The target is a DUF806 family protein from Lactobacillaceae, and the binder is a 65-residue minibinder. Every structure here is modelled, and every statement about binding is a prediction drawn from a score of the modelled interface, not a measurement.

Target sequence: MTAVKEMADLLTSAGIPGVDHVYDTMLPGGKHASVKTTDVLVTDVVETFDDYGSDVSTTKQRTVALNIFYGTESSANADTVEDSLVSFLSMHGWACVYSPGHTIDPDTSQLSKVMQFKNLKNRKEVE
Starting binder sequence: SHYRNREFLIAAYIRMADGSRRFVQLFREPRGYLLIIYDENGEPVQERVTEDDPIYRKMMYLRNQ

Computed backbone of the complex, before any changes:
Amino acid sequence: MTAVKEMADLLTSAGIPGVDHVYDTMLPGGKHASVKTTDVLVTDVVETFDDYGSDVSTTKQRTVALNIFYGTESSANADTVEDSLVSFLSMHGWACVYSPGHTIDPDTSQLSKVMQFKNLKNRKEVE
Amino acid sequence: SHYRNREFLIAAYIRMADGSRRFVQLFREPRGYLLIIYDENGEPVQERVTEDDPIYRKMMYLRNQ
């Protein structure tokens, strides 16, 4: 199971207040899309400079990005949603490693946000 | 429009001409392509581009590997 699919399934089952839909790969468009709801698109992140990451790695953990498009009729506060995502995902082994500034969607004027998460490396000592 | 007919193509860290490493996202939209480029302070710049854009070309090269 890919990290993107794993994250999408986790978030879909979580019922995080203020997150209406979770997608991987593509947001729905046209008549089936709504700017009224808060949607999260889960994507992969590719490393483009050399740490030998352009080759196959048997153990490399990938970064997963959440792209959040805040609904125009959503009651959700963006800061609250983002804090909930960080807290929930941390409890499930995903650390937020990058959370840059918000953007405005050029077509819809929705507030949007990207956040990157990496799988935590739990170095458990013998208890 | 009111609807994001946005197809995610790739997100990657790429080395820019100035030597900096930037997070970049590339989307396809009905009206062309959208790049979102984040600077060293995490400030996003959104650019609508065509297929001749050098960052678009680099991103698509990586996507097609």

The first round combines three binder mutations: Ser1→Asn, Glu7→Asp and Phe23→Pro. The triple variant is predicted to engage the target far less strongly than the parent does, so the parent is kept. In the parent, Phe23 lies on the second strand against target Val45, Tyr98, Val114 and Gln116, Glu7 packs against target Met26, and Ser1 only grazes target Asp107. The variant's own contacts cannot be read reliably. Proline is a poor fit for a strand and lacks the aromatic ring, which probably contributes to the loss, although the three mutations are not separated.

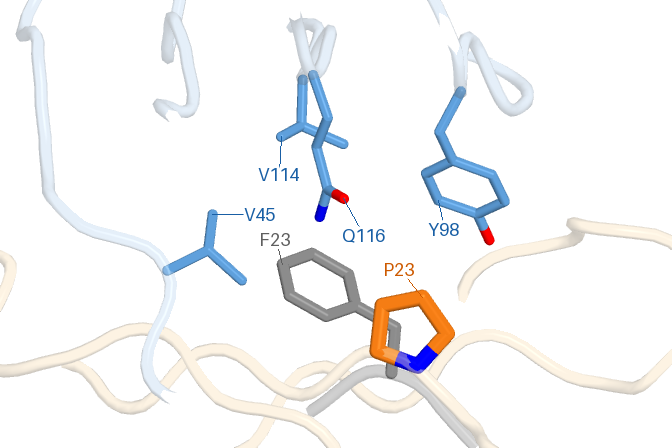
Close-up of Phe23→Pro, with the old side chain in gray, the new one in orange and target residues Val45, Tyr98, Val114 and Gln116 in blue. The close-ups each come from a single predicted structure, whose polar contacts are dashed; the discussion ignores those that don't recur across predictions.

The next round pairs Ala12→Met with Phe23→Trp in the binder. Here is what the pair is predicted to do: it lowers affinity by a large margin, and the parent stands. Ala12, on the first strand, rests on target Val46, while Phe23 fills the same four-residue patch as before. No trustworthy contacts are available for the replacements. Both new side chains are larger than the old, so crowding is a reasonable inference, but not one that can be assigned to either position.

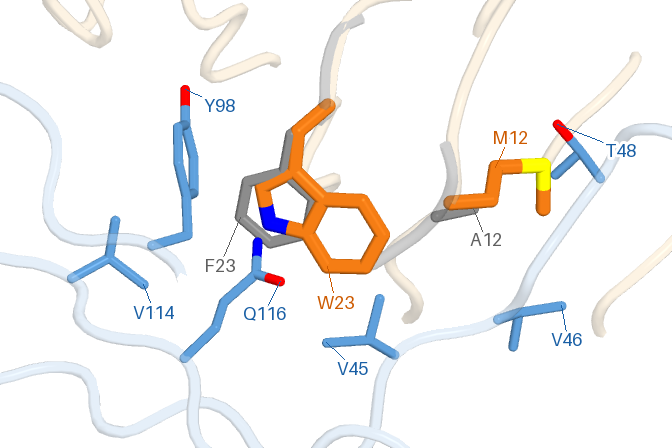
Close-up of Phe23→Trp and Ala12→Met, laid onto the earlier pose, with target residues Val45, Val46, Thr48, Tyr98, Val114 and Gln116.

His2→Met and Ala11→Gln follow. Predicted affinity after this double mutation stands far below that of the parent, which is retained. Binder His2 makes only marginal contact with target Val35 and Thr108. Ala11, on the first strand, packs against target Val45 and shares a backbone-to-backbone hydrogen bond with target Val46. What replaces these contacts is uncertain. The longer, polar glutamine may suit the space beside Val45 poorly.

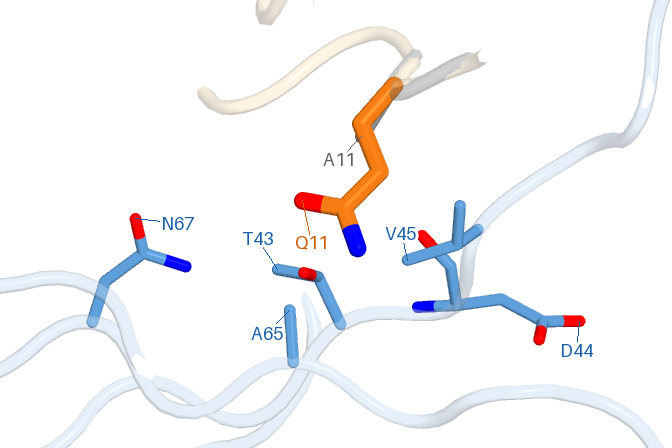
Close-up of Ala11→Gln, laid onto the earlier pose, with target residues Thr43, Asp44, Val45, Ala65 and Asn67.

Another round brings together Ile10→Met, Ala11→Ile and Gln25→Arg. With these mutations in place, the binder is predicted to bind the target less readily, a plain loss, and the parent is unchanged. Ile10 packs on target Val46, Ala11 has the contacts just described, and Gln25, on the second strand, hydrogen-bonds to target Asn67. The variant's pose is too uncertain to show which of these survive. Bulk at position 11 is again a possible cause, but it is not isolated.

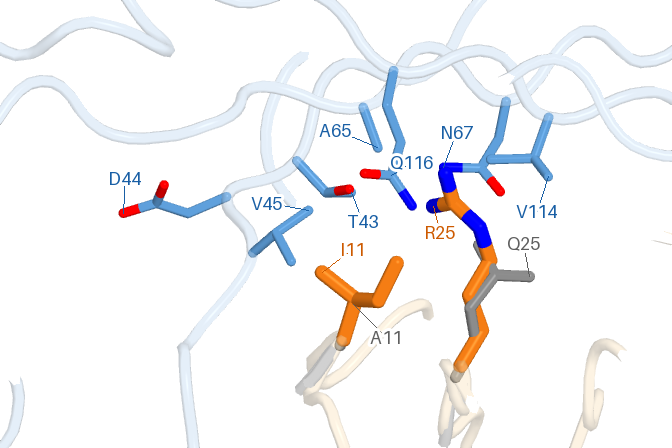
Close-up of Ala11→Ile and Gln25→Arg, laid onto the earlier pose, with target residues Thr43, Asp44, Val45, Ala65, Asn67, Val114 and Gln116.

The binder mutations are now His2→Asp, Phe8→Tyr and Glu29→Arg. The predicted affinity conferred by this trio far exceeds that of the parent, and all three are carried forward. Asp2 gains a backbone-to-backbone hydrogen bond with target Val35. On the first strand, Phe8 packs on target Thr43; Tyr8 keeps that contact, adds Leu41 and hydrogen-bonds to the backbone of target Asp44. In a loop, Glu29 sits near target Asp107, acid facing acid, whereas Arg29 forms a salt bridge with it. Replacing that repulsion with attraction is a likely contributor, though the share of each mutation is unknown.

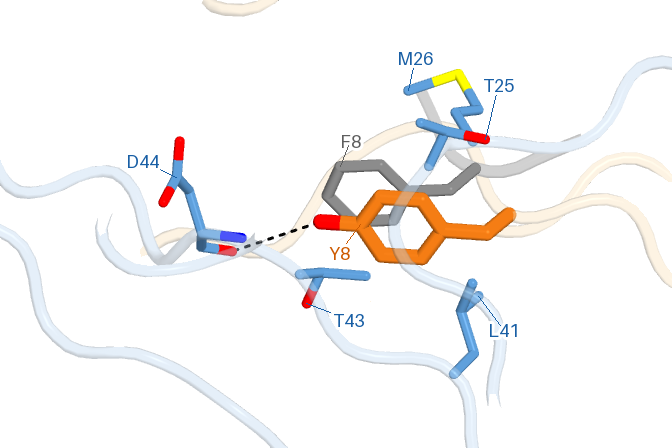
Close-up of Phe8→Tyr, with target residues Thr25, Met26, Leu41, Thr43 and Asp44.

Ala11→Phe and Gly42→Asn are tried on this new parent. The variant is predicted to engage the target far less strongly than the parent does, and neither mutation is kept. Phe11 retains the backbone pairing with target Val46 and packs on target Val45, Ala65 and Val114. Asn42, in a loop, keeps Gly42's backbone bond to target Gly101 and adds contacts with Tyr98 and Pro100. Meanwhile, binder Tyr13 loses its packing on target Val45 and Gln116 and its hydrogen bond to Gln116. The large phenylalanine may displace Tyr13, so that local gains come at a neighbour's expense.

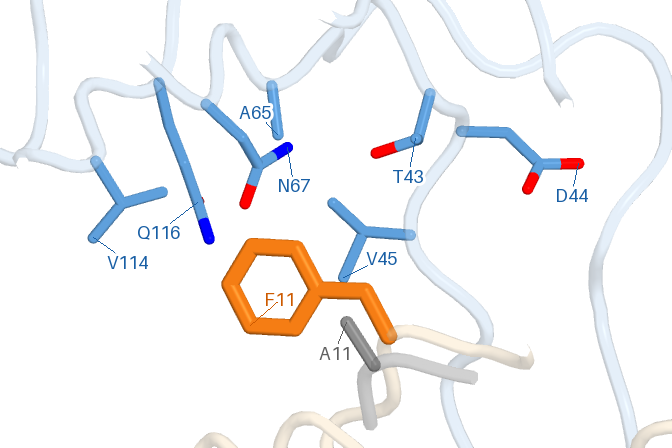
Close-up of Ala11→Phe, with target residues Thr43, Asp44, Val45, Ala65, Asn67, Val114 and Gln116.

Ile10→Val and Ala11→Val make up the following round. Here is the predicted effect of the two: they lower affinity greatly, and the parent remains. Val10 no longer holds the contact that Ile10 makes with target Val46, while Val11 packs on target Val45 and keeps its backbone bond to Val46. Binder Tyr8 also loses its packing on target Leu41. The shorter side chain at position 10 plausibly explains the lost contact there, but hardly the full size of the drop.

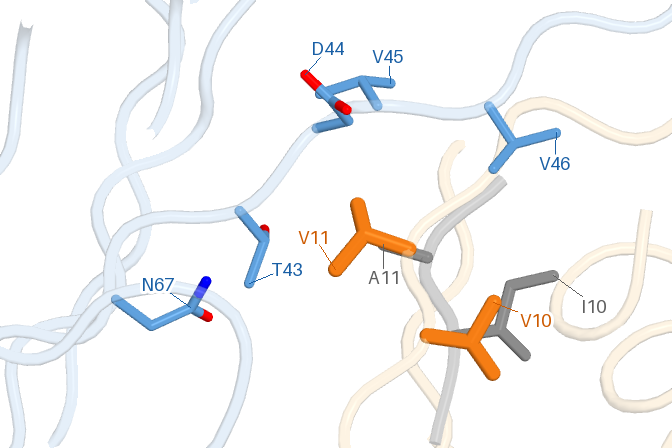
Close-up of Ala11→Val and Ile10→Val, with target residues Thr43, Asp44, Val45, Val46 and Asn67.

Arg4→Tyr and Tyr13→Ala come next. Predicted affinity after them stands far below that of the parent, so both are dropped. Arg4, in the N-terminal loop, forms a salt bridge with target Asp39, packs on Phe69 and pairs through its backbone with Ala33; Tyr4 merely brushes target Gly30. Tyr13 packs on target Val45, Glu47 and Gln116 and hydrogen-bonds to Gln116. Ala13 keeps only backbone bonds, to Val46 and Thr48. The loss of a charge and of a large aromatic side chain fits the result, without showing which matters more.

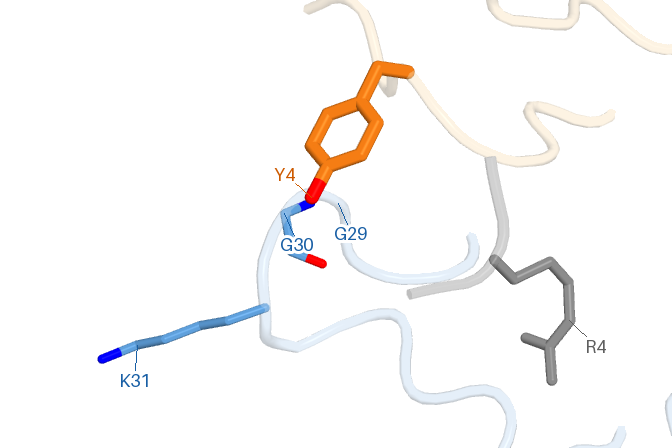
Close-up of Arg4→Tyr, with the old binder laid onto the new pose and target residues Gly29, Gly30 and Lys31.

The third strand is altered by Ile36→Val and Tyr38→Leu. So changed, the binder is predicted to bind the target far less readily, and the parent is kept. Ile36 packs on target Thr103, and Tyr38 on target Pro100 and Val114. The contacts of the new residues are not dependable. Leucine has no aromatic ring to lay against Pro100, which may matter more than the modest trimming at position 36.

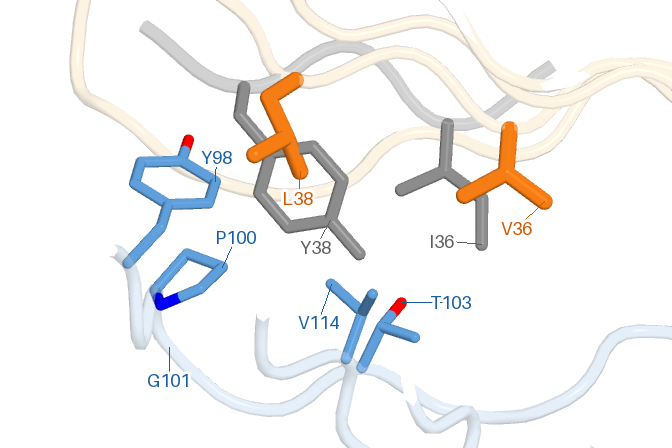
Close-up of Tyr38→Leu and Ile36→Val, with target residues Tyr98, Pro100, Gly101, Thr103 and Val114.

Two binder positions away from the interface change in the round with Ser20→Arg and Glu47→Arg. The predicted affinity conferred by the pair exceeds that of the parent, a plain gain, and both arginines are carried forward. Neither position touches the target before or after. The only new contact is a hydrogen bond from the backbone of binder Tyr13 to target Thr48, which does not obviously explain the improvement. Added positive charge opposite a target surface rich in acids may help at a distance.

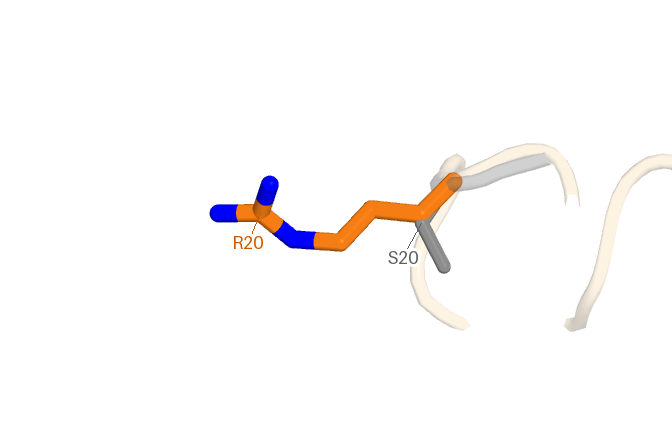
Close-up of Ser20→Arg, where no target residue is close enough to be drawn.

Tyr8→Arg, Arg15→Tyr and Tyr38→Gln are introduced together. This variant is predicted to engage the target far less strongly than the parent does, and it is set aside. Tyr8 packs on target Leu41 and Thr43 and bonds to the Asp44 backbone, Arg15 forms a salt bridge with target Asp51, and Tyr38 packs on target Pro100 and Val114. The replacements cannot be placed with confidence. Two aromatic residues and one charge pairing are put at risk at once, so a heavy loss is unsurprising but not attributable.

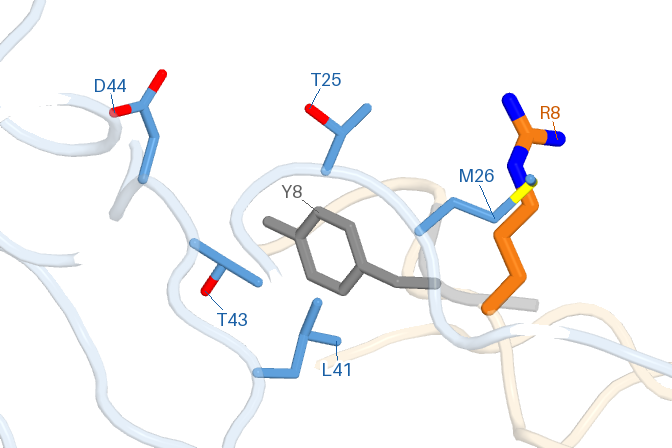
Close-up of Tyr8→Arg, laid onto the earlier pose, with target residues Thr25, Met26, Leu41, Thr43 and Asp44.

A further round joins Ile14→Met, Phe23→Trp and Arg48→Phe. Here is what the trio is predicted to do: it lowers affinity sharply, leaving the parent in place. Ile14 has no steady contact with the target, Phe23 packs on target Val45, Tyr98, Val114 and Gln116, and Arg48 forms a salt bridge with target Asp107. The new contacts are unclear, but phenylalanine cannot replace that salt bridge, and this probably costs something.

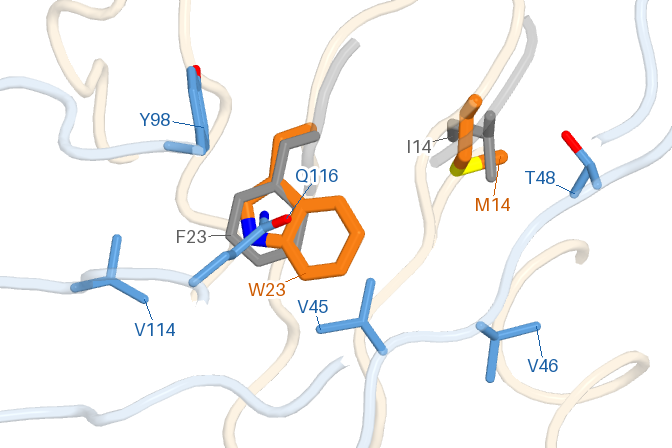
Close-up of Phe23→Trp and Ile14→Met, laid onto the earlier pose, with target residues Val45, Val46, Thr48, Tyr98, Val114 and Gln116.

Arg6→Leu, Tyr8→Leu and Arg15→Lys are then combined. Predicted affinity after the three stands about level with that of the parent, which is retained. Leu6 gives up a salt bridge with target Asp105 and packs on target Phe69 instead. Leu8 still packs on Leu41 and Thr43 but loses the hydrogen bond to Asp44. Lys15 preserves the salt bridge with Asp51, as expected from its like charge. Nonpolar packing may offset the lost polar contacts.

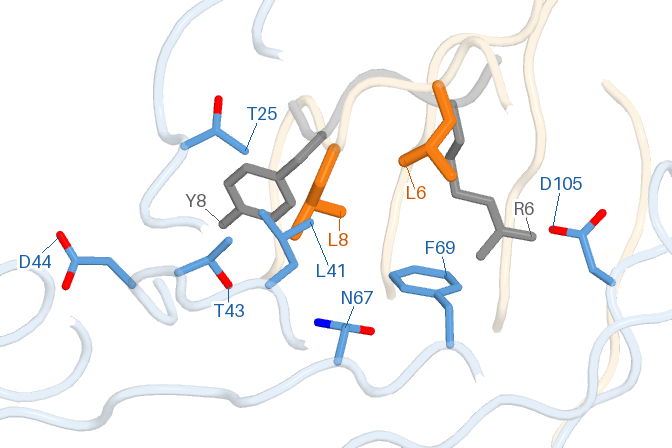
Close-up of Tyr8→Leu and Arg6→Leu, with target residues Thr25, Leu41, Thr43, Asp44, Asn67, Phe69 and Asp105.

Ile36→Thr and Asp39→Tyr form the next pair. With them, the binder is predicted to bind the target more readily, a plain gain, and both are carried forward. Residue 36 grazes target Thr103 and residue 39 grazes target Tyr98, before and after alike. Elsewhere, binder Arg4 exchanges its salt bridge with the target's own Asp39 for contacts with target Ala33 and Val35, and binder Tyr3 packs on target Thr108. These shifts do not clearly account for the gain; removing a negative charge from the binder near an acidic target may contribute.

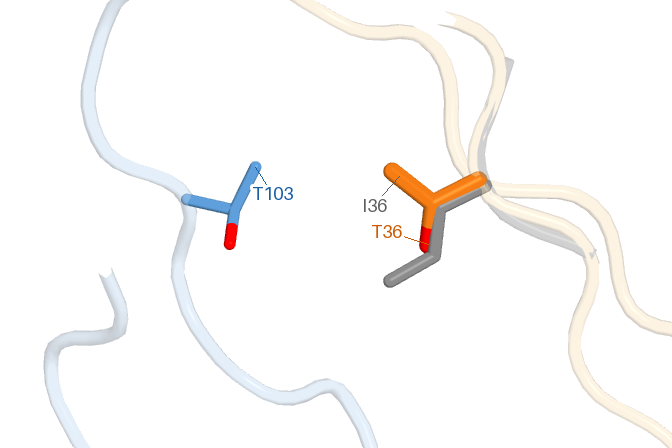
Close-up of Ile36→Thr, with target residue Thr103.

The binder next takes Arg4→Gln, Gln25→Leu and Arg29→Met. The predicted affinity conferred by this set trails that of the parent by a wide margin, and the parent is unchanged. Gln4 bonds to target Ala33 through its backbone and packs on Phe69, but no longer on Ala33 or Val35. Leu25 loses the hydrogen bond to target Asn67. Met29 only skims target Asp107, where Arg29 forms salt bridges with Asp105 and Asp107. Losing that positive charge beside two acids is a likely part of the cost.

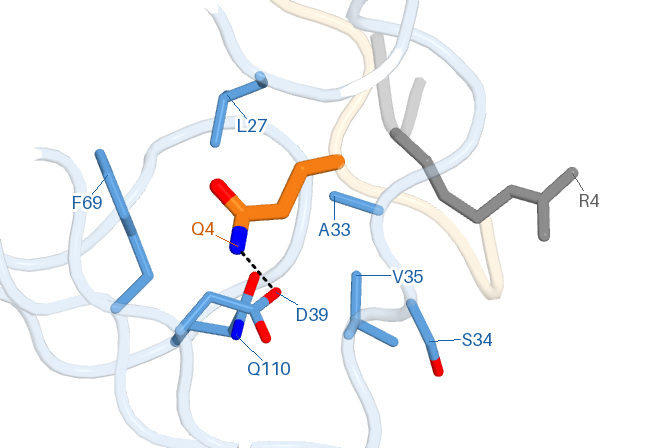
Close-up of Arg4→Gln, with target residues Leu27, Ala33, Ser34, Val35, Asp39, Phe69 and Gln110.

Asn5→Met, Arg6→Lys and Ala11→Asn are tested as a group. The variant is predicted to engage the target about as strongly as the parent does, and it is not adopted. Met5 trades a hydrogen bond to the backbone of target Gly30 for packing on Thr108. Lys6 keeps the packing on Leu27 and Phe69 and the hydrogen bond to Gln110, but not the salt bridge with Asp105. Asn11 keeps its backbone bond to Val46 and adds hydrogen bonds to Thr43 and the Asp44 backbone. Gains at position 11 may balance losses in the loop.

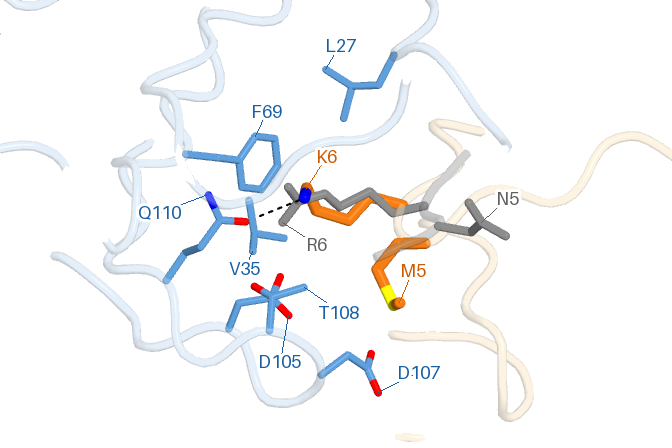
Close-up of Arg6→Lys and Asn5→Met, with target residues Leu27, Val35, Phe69, Asp105, Asp107, Thr108 and Gln110.

Ala12→Ile, Phe23→Leu and Gln46→Asp are made together. Here is their predicted effect: they lower affinity greatly, and the parent stays. Ala12 packs on target Val46, Phe23 on its usual patch, and Gln46, on the fourth strand, on target Thr103. The variant's contacts remain unresolved. Leucine is greasy but not aromatic, so it may not replace phenylalanine's packing on target Tyr98.

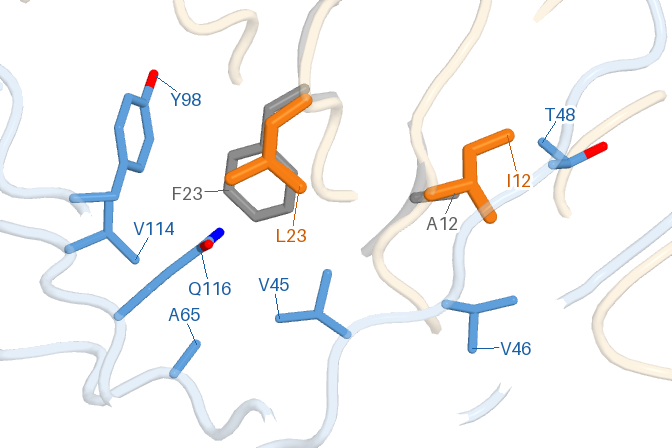
Close-up of Phe23→Leu and Ala12→Ile, with target residues Val45, Val46, Thr48, Ala65, Tyr98, Val114 and Gln116.

Tyr13→Phe, Arg21→Ala and Arg29→Lys enter as a trio. Predicted affinity after them stands far below that of the parent, which is kept. Phe13 retains backbone bonds to target Val46 and Thr48 and packs on Tyr98, but loses the hydrogen bond to Gln116 and the packing on Val45, Glu47 and Gln116. Ala21 abandons a salt bridge with target Glu47. Lys29 keeps both salt bridges, to Asp105 and Asp107. The missing hydroxyl at position 13 and the missing charge at position 21 are thus the likelier causes.

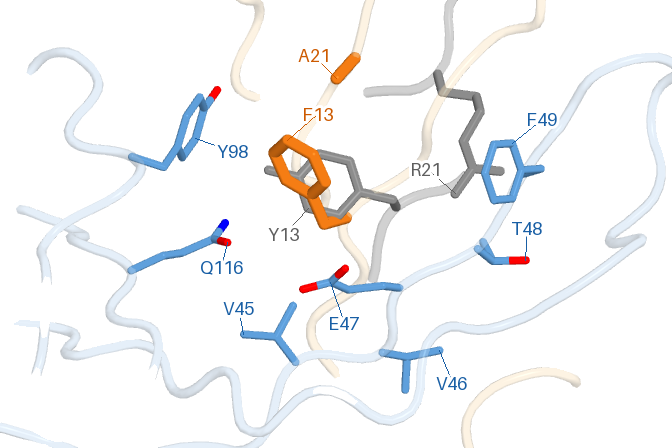
Close-up of Tyr13→Phe and Arg21→Ala, with target residues Val45, Val46, Glu47, Thr48, Phe49, Tyr98 and Gln116.

Arg29→Leu is paired with Tyr39→Asp. With both, the binder is predicted to bind the target less readily, a plain loss, and the parent is retained. Leu29 barely reaches target Asp107 and forms no salt bridge, while Asp39 grazes target Tyr98 much as Tyr39 does. The pose also shifts, and binder Arg4 loses its contacts with target Ala33 and Val35. Both mutations make the binder less positive, which suits an acidic surface poorly.

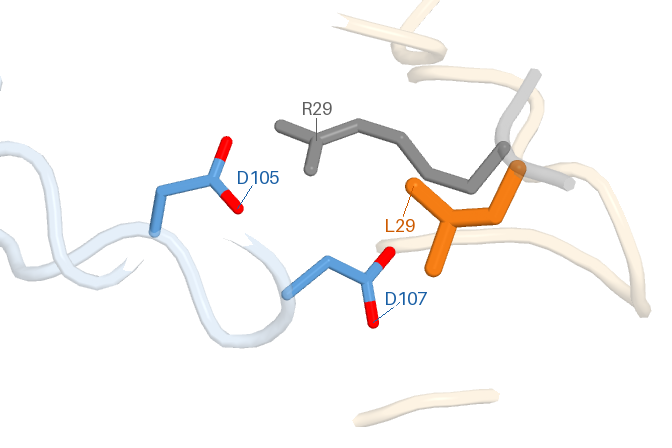
Close-up of Arg29→Leu, with target residues Asp105 and Asp107.

The best design overall is therefore the parent that carries His2→Asp, Phe8→Tyr, Ser20→Arg, Glu29→Arg, Ile36→Thr, Asp39→Tyr and Glu47→Arg. It is predicted to bind far better than the starting binder, through an interface modelled with confidence.

Best binder sequence: SDYRNREYLIAAYIRMADGRRRFVQLFRRPRGYLLTIYYENGEPVQRRVTEDDPIYRKMMYLRNQ

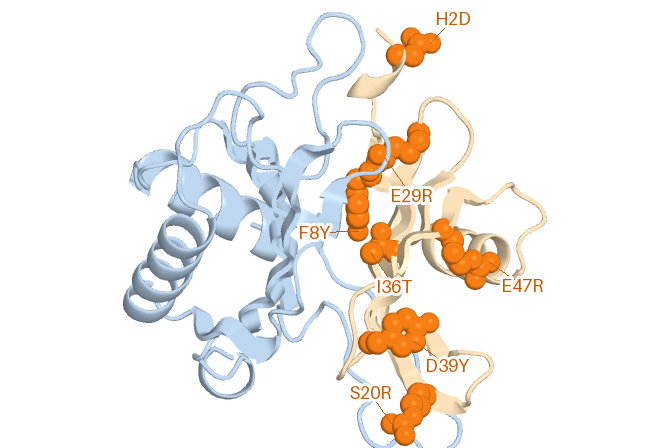
The whole complex, with the target in pale blue, the binder in pale orange and the side chains that differ from the start as orange spheres.

Taken together, the predictions favor a binder that sets aromatic side chains against the target's nonpolar patches and positive ones against its acids. Since every round changes several residues, these lessons concern patterns, not isolated effects. Phe23 appears central: proline, tryptophan and leucine there all accompany large losses. Tyr38 and Tyr13 are also best left aromatic, and Tyr13 probably needs its hydroxyl. Position 8 accepts tyrosine or, in one combination, leucine, whereas arginine coincides with a large loss. At position 11, alanine is safest; asparagine is tolerated in company, but glutamine, isoleucine, phenylalanine and valine all appear in weaker variants. Ala12 and Ile10 are likewise best left alone, on thinner evidence.

For charge, arginine at position 29 faces target Asp105 and Asp107, and variants with leucine or methionine there fare worse. Arg4, Arg21 and Arg48 also seem worth keeping, whereas Arg6 tolerates lysine or leucine within combinations that hold level. What the predictions advise against is acidic residues facing the target's acids, proline in the central strand, and extra bulk where a strand already lies close to the target.